The starting design was an antibody Fv set against the UPF0250 protein COA42_05480 from Gammaproteobacteria. Its heavy-chain loops covered the target's strands and an adjoining loop, while the light chain held the N-terminal tail. All structures and binding effects here are model predictions, not experimental findings.

Target: MSEQTPPKIEFPCPDYLIKSMGVATDDYKQAVLAVMDKHAPGYDLDKVTVKPSRNGRFISVTVFIVATGLPQLQAIFDDLKKHPSTKMVL

Starting design: VH: QVQLVQSGAEVKKPGSSVKVSCKASGDIDDIFMVSWVRQAPGQGLEWMGGIITMDVDPNYAPKFQDTVTITADKSTNTVYMEMRSLRSEDTAVYYCASSSNLRIASPNFDPWGQGTLVTVSS VL: QSALTQPASVSGSPGQSITISCTGTSSDGGGFFPASWYQQHPGKAPKLMIFDNTKRKSGVSNRFSGSKSGNTASLTISGLQVEDEADYYCSSGFGFFLWTVFGGGTKLTVL

The two are predicted to dock like this:
């Protein structure tokens, strides 16, 4: 029958997508990138995208990193969720 | 709280397709994510895929990647799930569900639509 | 089969406490990705009860509590009532492609 087994993450995982969505403040992109600089230095700045919501209240910052392990991912997500403007991290 | 209202039940023949709608009562930009979850009779919940509403960026469970298309129409605050090449085992209740609260690494689904029964039979 | 294992059924009497387990494998990030719990009565859509391992959704009775230790999340229902009889699902995200997995579900019977 149907299987709900996700693929395992193999580390290092190149081009691991992180999407951080938050209140559209002037500083939010920089706050996200500062977390990436701390935990995943060397990510490709040319692949960073920022998209505003249609209503202008939120922005989505997308970054691709080399994920080196679950402790790194946990540190990234913990730091992102501490930011008061963050609404959702995927 | 946002409400999600789904289109009505469908009866389909094998090999056909179905497109189920999920209309939000408010601006879907405030919802962030809408997912589709199905439940075959007597079975558990199965995540099919979801869409980031801000980017109109769908993602699918691998099982559904070739047969399901999730789209969003921001002007009508409606998300759609289309499933092609239907088979009798695709008979299920199909739910949409949203994640508008803070989410870290694991979407929580609240609210849910009322469900749409899709019956696939000869 | 799901990557999240729940018992098929549990039972208890009114007034008792019961616990439903939800176990993932350690290599699948069981310590990283928070768990959620859903209640589903027959013919109804699931209802979010617990998210982020331990946080109760607004309006959910404090008889419902969640916890997580290692790869196992737990839903505990104290002061069991007849209306608690339902199916219960855990879920967890896996941090790429928005992938979400539900456990197989647990039928709670109140005797």
């Amino acid at each position: 029958m149907s299987e709900q087994t996700p693929p395992k993450i193999e580390f290092p995982c190149p081009d691991y997508l992180i999407k951080s969505m938050g209140v559209a403040t002037d500083d939010y992109k920089q706050a996200v990138l500062a977390v990436m600089d701390k935990h995943a230095p060397g990510y490709d700045l040319d692949k960073v995208t920022v998209k505003p919501s249609r209503n202008g209240r939120f922005i989505s910052v997308t970054v691709f990193i080399v994920a080196t392990g679950l402790p790194q991912l946990q540190a990234i997500f913990d730091d992102l969720k501490k930011h008061p403007s963050t609404k959702m991290v995927l | 709280q946002v409400q999600l209202v789904q289109s009505g039940a469908e009866v389909k023949k094998p090999g056909s397709s179905v497109k189920v709608s999920c209309k939000a009562s408010g601006d879907i930009d405030d919802i962030f994510m809408v997912s589709w979850v199905r439940q075959a009779p007597g079975q558990g919940l199965e995540w099919m895929g979801g869409i980031i509403t801000m980017d109109v960026d769908p993602n699918y469970a691998p099982k559904f990647q070739d047969t399901v298309t999730i789209t969003a129409d921001k002007s009508t605050n409606t998300v759609y799930m289309e499933m092609r090449s239907l088979r009798s085992e695709d008979t299920a209740v199909y739910y949409c569900a949203s994640s508008s609260n803070l989410r870290i690494a694991s979407p929580n689904f609240d609210p849910w639509g009322q469900g749409t029964l899709v019956t696939v039979s000869s | 089969q799901s990557a999240l294992t729940q018992p098929a059924s549990v039972s208890g009497s009114p007034g008792q406490s019961i616990t439903i387990s939800c176990t993932g494998t350690s290599s699948d990030g069981g310590g990283f990705f928070p768990a959620s719990w859903y209640q589903q009565h027959p013919g109804k859509a699931p209802k979010l009860m617990i998210f982020d391992n331990t946080k109760r959704k607004s309006g959910v009775s404090n008889r419902f509590s969640g916890s997580k230790s290692g790869n196992t999340a737990s839903l505990t229902i104290s002061g069991l009532q007849v209306e608690d009889e339902a199916d219960y699902y855990c879920s967890s995200g896996f941090g790429f492609f928005l992938w979400t997995v539900f456990g197989g579900g647990t039928k709670l019977t109140v005797l």

Numbering is sequential along each chain. Binder residues are marked heavy-chain or light-chain, and unmarked ones belong to the target. Each mutant was compared with the parent sequence, the best design up to that point.

The first mutant put phenylalanine in place of heavy-chain Met33, which lay against Met88, and tyrosine in place of heavy-chain Asp55, salt-bridged to Lys19. It was predicted to bind more weakly. The phenylalanine kept Met88, and the tyrosine reached Met21, Lys51 and Ser60. Losing the charge pair may have cost more than this packing repaid.

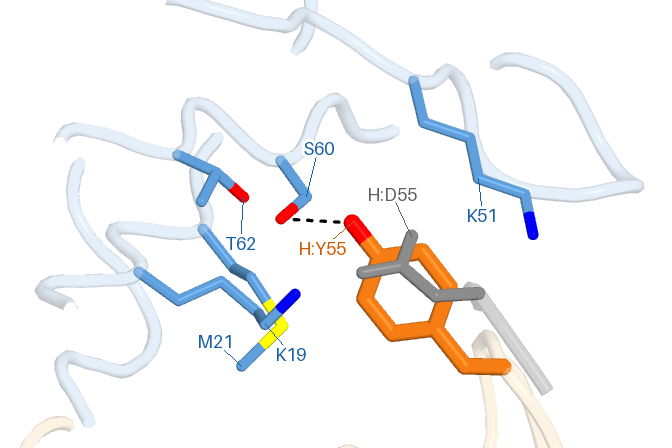
Tyrosine in place of heavy-chain Asp55 near Lys19, Met21 and Lys51, with the old side chain gray, the new orange and target residues blue. Throughout, dashed lines are the polar contacts of just the one model drawn; the text counts only contacts that most of the models share.

Next came alanine in place of heavy-chain Ser99, which grazed Met88, leucine for heavy-chain Ile104, on Phe77, and tyrosine for light-chain Leu98, on Leu90. The calculation had no clear preference. Each replacement kept the same partner, suggesting tolerant sites.

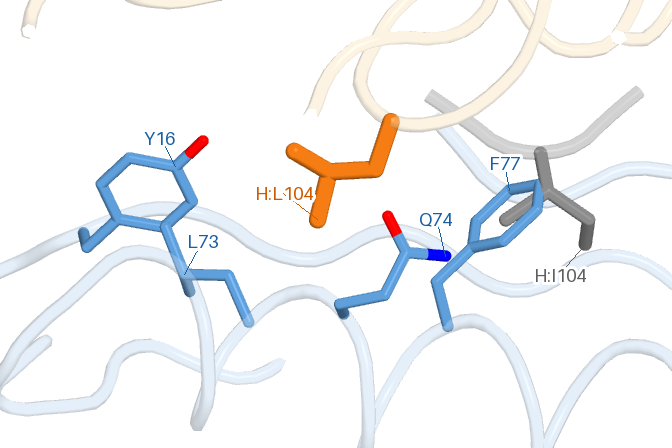
Leucine in place of heavy-chain Ile104 near Phe77, with the old binder overlaid on the new pose.

Glycine was tried in place of heavy-chain Phe32, which nestled among Met21, Phe58, Lys87 and Met88, with arginine for light-chain Gly29, which brushed Leu70. This mutant was inferior by the score. The arginine reached Lys8 and the Pro6 backbone, but the glycine held nothing, probably leaving a greasy patch uncovered.

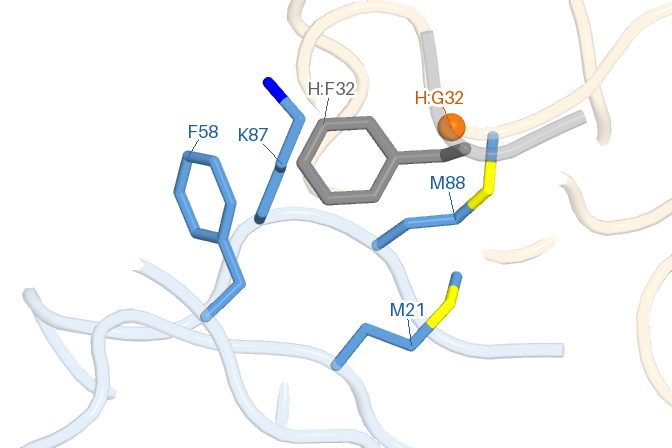
Glycine in place of heavy-chain Phe32, with Met21, Phe58, Lys87 and Met88.

Glutamate went in place of heavy-chain Asp29, which touched Ser53 and Arg54 and hydrogen-bonded to the Arg54 and Asn55 backbone. Aspartate replaced light-chain Val101, on Gln4 and Pro6. Predicted binding was about unchanged. The glutamate kept those bonds and added one to Asn55, while the aspartate retained only Pro6, so gains and losses may have cancelled.

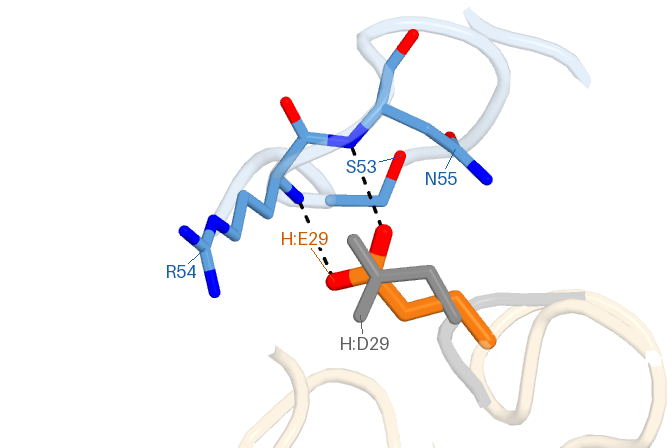
Glutamate in place of heavy-chain Asp29 beside Ser53, Arg54 and Asn55.

Aspartate in place of heavy-chain Ser99 was paired with threonine for heavy-chain Ala105, residues that only skimmed Met88 and Phe77, respectively. The score hardly moved. The threonine met Lys81 and the aspartate stayed marginal, apparently adding little.

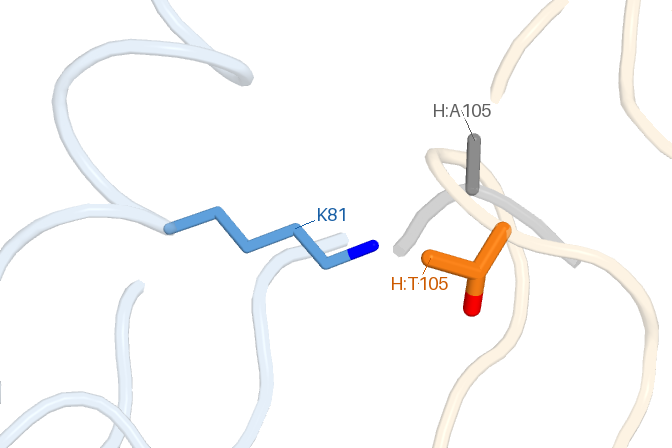
Threonine in place of heavy-chain Ala105 near Lys81, with the old binder overlaid on the new pose.

Another mutant had leucine in place of heavy-chain Ile52, which touched Lys19, Met21 and Leu90, and tyrosine for light-chain Phe96, on Pro7, Ile9 and Tyr16. It was predicted to bind about as well. The leucine lost Met21 and the tyrosine Pro7, but similar side chains seemed to suffice.

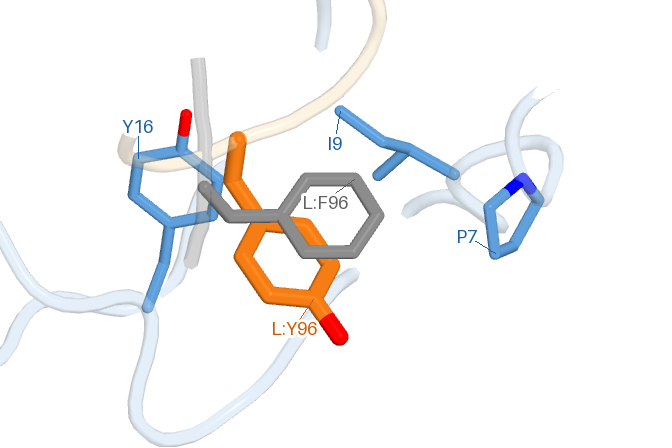
Tyrosine in place of light-chain Phe96, with Pro7, Ile9 and Tyr16.

Valine then stood in place of heavy-chain Ile104, on Phe77, and tyrosine replaced light-chain Val101, on Gln4 and Pro6. The calculation rated this level with the parent sequence. The valine scarcely reached Phe77 and the tyrosine kept only Pro6, hinting that neither weakened contact was essential.

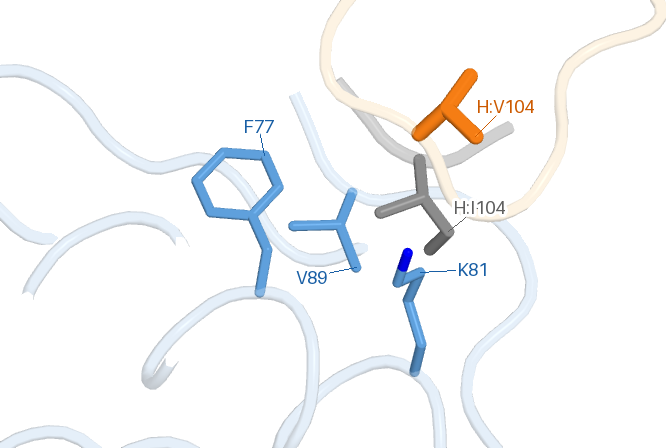
Valine in place of heavy-chain Ile104, with Phe77, Lys81 and Val89.

Isoleucine was put in place of heavy-chain Met54, which spanned Met21, Ser53, Phe58, Ile59 and Ser60. With it came glutamine for heavy-chain Leu102, along Thr86, Lys87 and Met88, and alanine for light-chain Phe94, on Pro6. The mutant was predicted to bind more tightly and became the parent sequence. The isoleucine kept Met21, Ser53 and Ser60, the glutamine Lys87 and the alanine Pro6, while light-chain Phe97 gained Lys19. The stiffer isoleucine or more polar glutamine may have suited these surfaces, but the contacts did not explain the gain or single out a swap.

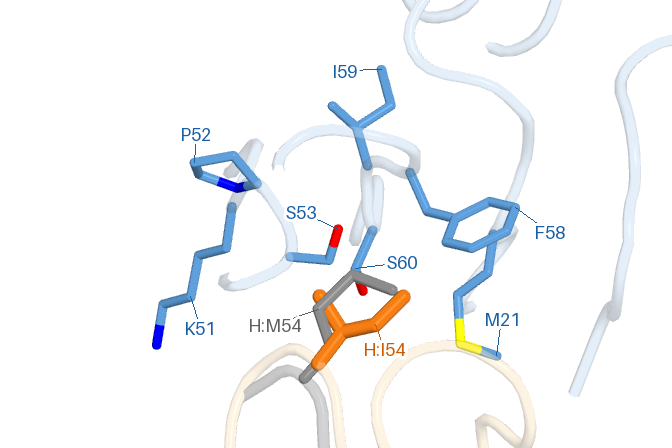
Isoleucine in place of heavy-chain Met54, with Met21, Ser53, Phe58 and Ser60.

On this background, glycines went in place of light-chain Phe96, which touched Pro7, Lys8 and Ile9, and light-chain Phe97, which touched Leu17, Lys19 and Leu90. Phenylalanine replaced light-chain Trp99, on Pro6 and Pro7. Predicted binding stayed much the same. The glycines made only glancing contact, while the phenylalanine kept both prolines and added Thr5. The deleted rings were apparently dispensable here.

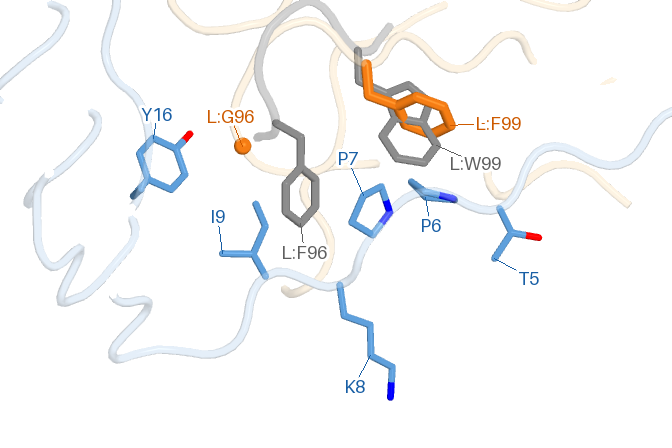
Phenylalanine in place of light-chain Trp99 and glycine in place of light-chain Phe96, with Thr5 through Ile9 and Tyr16.

Glycine in place of heavy-chain Phe32, still among Met21, Phe58, Lys87 and Met88, returned with two partners. Tyrosine replaced light-chain Phe33, which grazed Tyr16, Leu70 and Phe77, and serine replaced light-chain Phe97, on Leu17, Lys19 and Leu90. The calculation disfavored this mutant. The pose shifted, and none of the replacements made firm contact. Both mutants lacking the heavy-chain ring had fared worse, suggesting an anchor, though that swap was never tested alone.

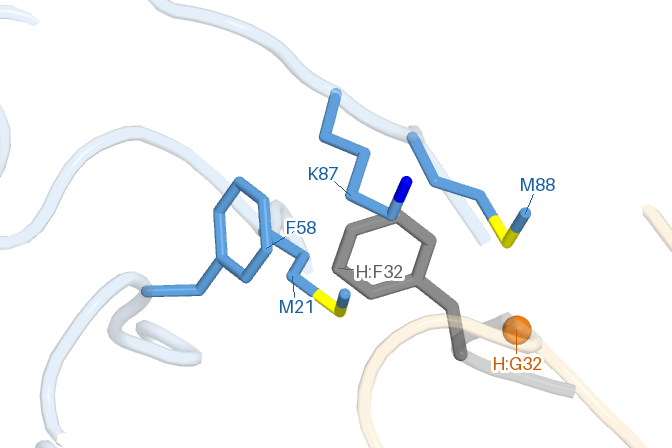
Glycine in place of heavy-chain Phe32, with Met21, Phe58, Lys87 and Met88.

Alanine was set in place of heavy-chain Ile104, then bonded backbone to backbone with Val89, and lysine replaced light-chain Leu98, on Leu90. Superior by the score, this mutant became the parent sequence. The alanine's backbone hydrogen-bonded to Lys81, the lysine had no lasting partner, and heavy-chain Asn101 gained Met88. A smaller side chain may have let the third heavy-chain loop reseat, but the swaps were not separated.

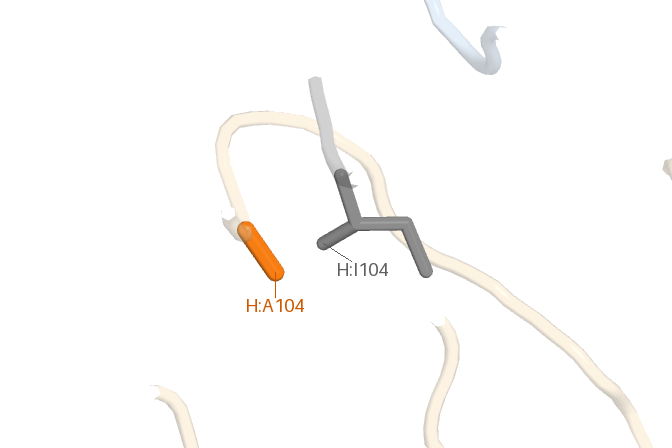
Alanine in place of heavy-chain Ile104, with no target residue close enough to draw.

Serine in place of heavy-chain Asn101, which touched Met88 and bonded to the Val89 backbone, accompanied tyrosine for light-chain Pro34, which had no steady partner. Neither design was clearly favored. The serine let go of the target while the tyrosine hydrogen-bonded to Gln74, possibly an even trade.

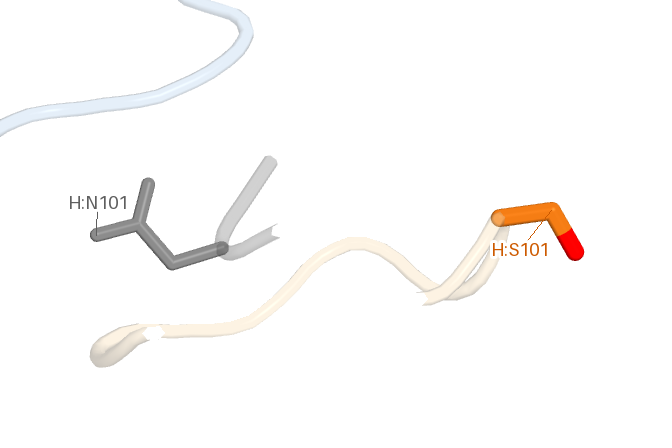
Serine in place of heavy-chain Asn101, with the old binder overlaid on the new pose and no target residue close enough to draw.

Glutamate was placed at heavy-chain Asp55, which paired with Lys19, touched Lys51 and hydrogen-bonded to Ser60. Asparagine went in place of heavy-chain Arg103, bonded to the Lys81 and His83 backbone. The mutant was predicted to bind worse. The glutamate preserved its contacts, but the asparagine merely brushed Thr86 and Lys87, and heavy-chain Asn101 lost its hold. Arginine's reach to backbone oxygens at the helix end was the likelier loss.

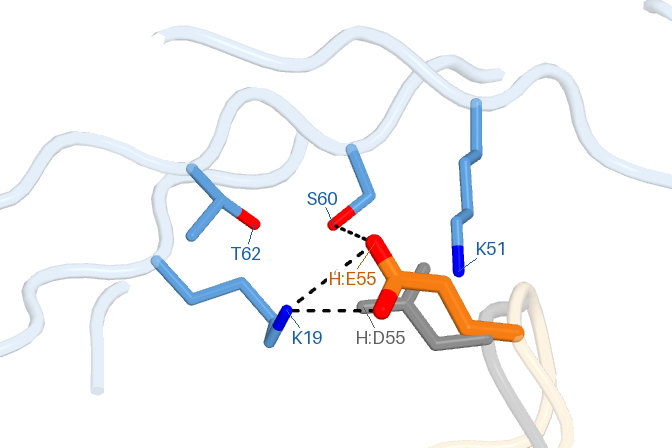
Glutamate in place of heavy-chain Asp55, with Lys19, Lys51 and Ser60.

Leucine was tried in place of heavy-chain Ala105, whose backbone bonded to Lys81. Serine replaced light-chain Phe32, by then clear of the target, and isoleucine replaced light-chain Gly95, which skimmed Pro7, Ile9 and Tyr16. The score was essentially level. The serine stayed clear and the isoleucine settled on Ile9 and Tyr16. The leucine lost the Lys81 bond, but heavy-chain Gln102 gained one, perhaps compensating.

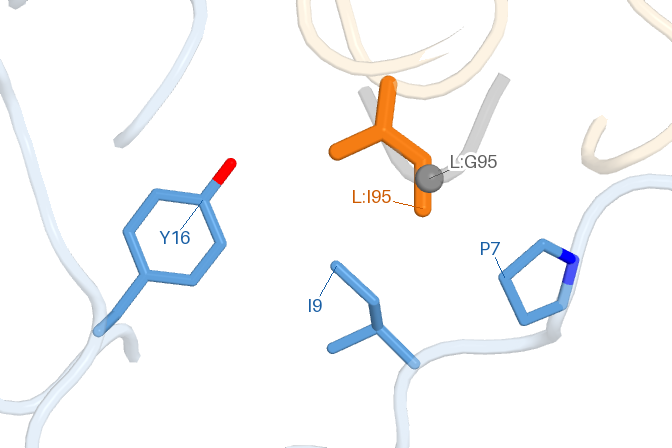
Isoleucine in place of light-chain Gly95, with Pro7, Ile9 and Tyr16.

The same swaps at heavy-chain Ala105 and light-chain Gly95 were then made without the serine. Again the calculation saw little difference from the parent sequence. Both replacements made the same contacts as before, so the serine had probably masked no benefit.

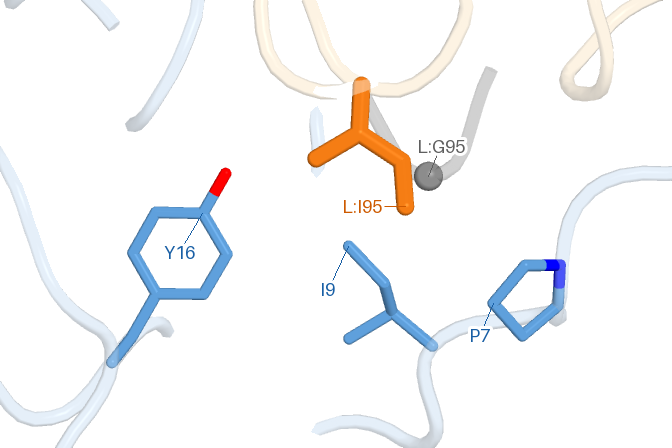
Isoleucine in place of light-chain Gly95 beside Pro7, Ile9 and Tyr16.

The best design carried heavy-chain Ile54, Gln102 and Ala104 with light-chain Ala94 and Lys98. It was predicted to bind far better than the start, with a confidently modelled interface.

Final design: VH: QVQLVQSGAEVKKPGSSVKVSCKASGDIDDIFMVSWVRQAPGQGLEWMGGIITIDVDPNYAPKFQDTVTITADKSTNTVYMEMRSLRSEDTAVYYCASSSNQRAASPNFDPWGQGTLVTVSS VL: QSALTQPASVSGSPGQSITISCTGTSSDGGGFFPASWYQQHPGKAPKLMIFDNTKRKSGVSNRFSGSKSGNTASLTISGLQVEDEADYYCSSGAGFFKWTVFGGGTKLTVL

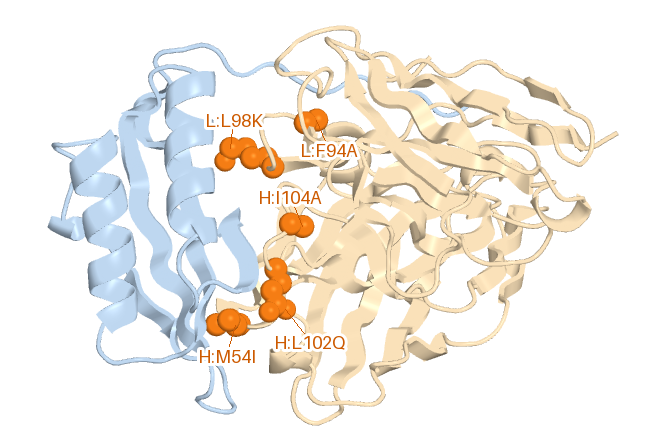
The final complex, with the target pale blue, the binder pale orange and side chains differing from the start as orange spheres.

For this target, the predictions favored an aromatic ring at heavy-chain position 32 over Met21, Phe58 and Met88, flanked by aliphatic side chains at heavy-chain 33, 52 and 54. Acids at heavy-chain 27, 29 and 30 suited the loop from Arg54 to Arg57, and those at heavy-chain 55 and 57 met Lys19. The favored third heavy-chain loop had glutamine at 102, arginine at 103 and alanine at 104, hydrogen-bonding around Lys81, His83 and Lys87. Light-chain contacts with Pro6, Pro7 and Phe77 completed the interface, but that chain tolerated varied side chains, and added bulk brought no clear gain. The swaps to avoid, each seen only in combination, were those removing the ring at heavy-chain 32, the charge at heavy-chain 55 or the arginine at heavy-chain 103.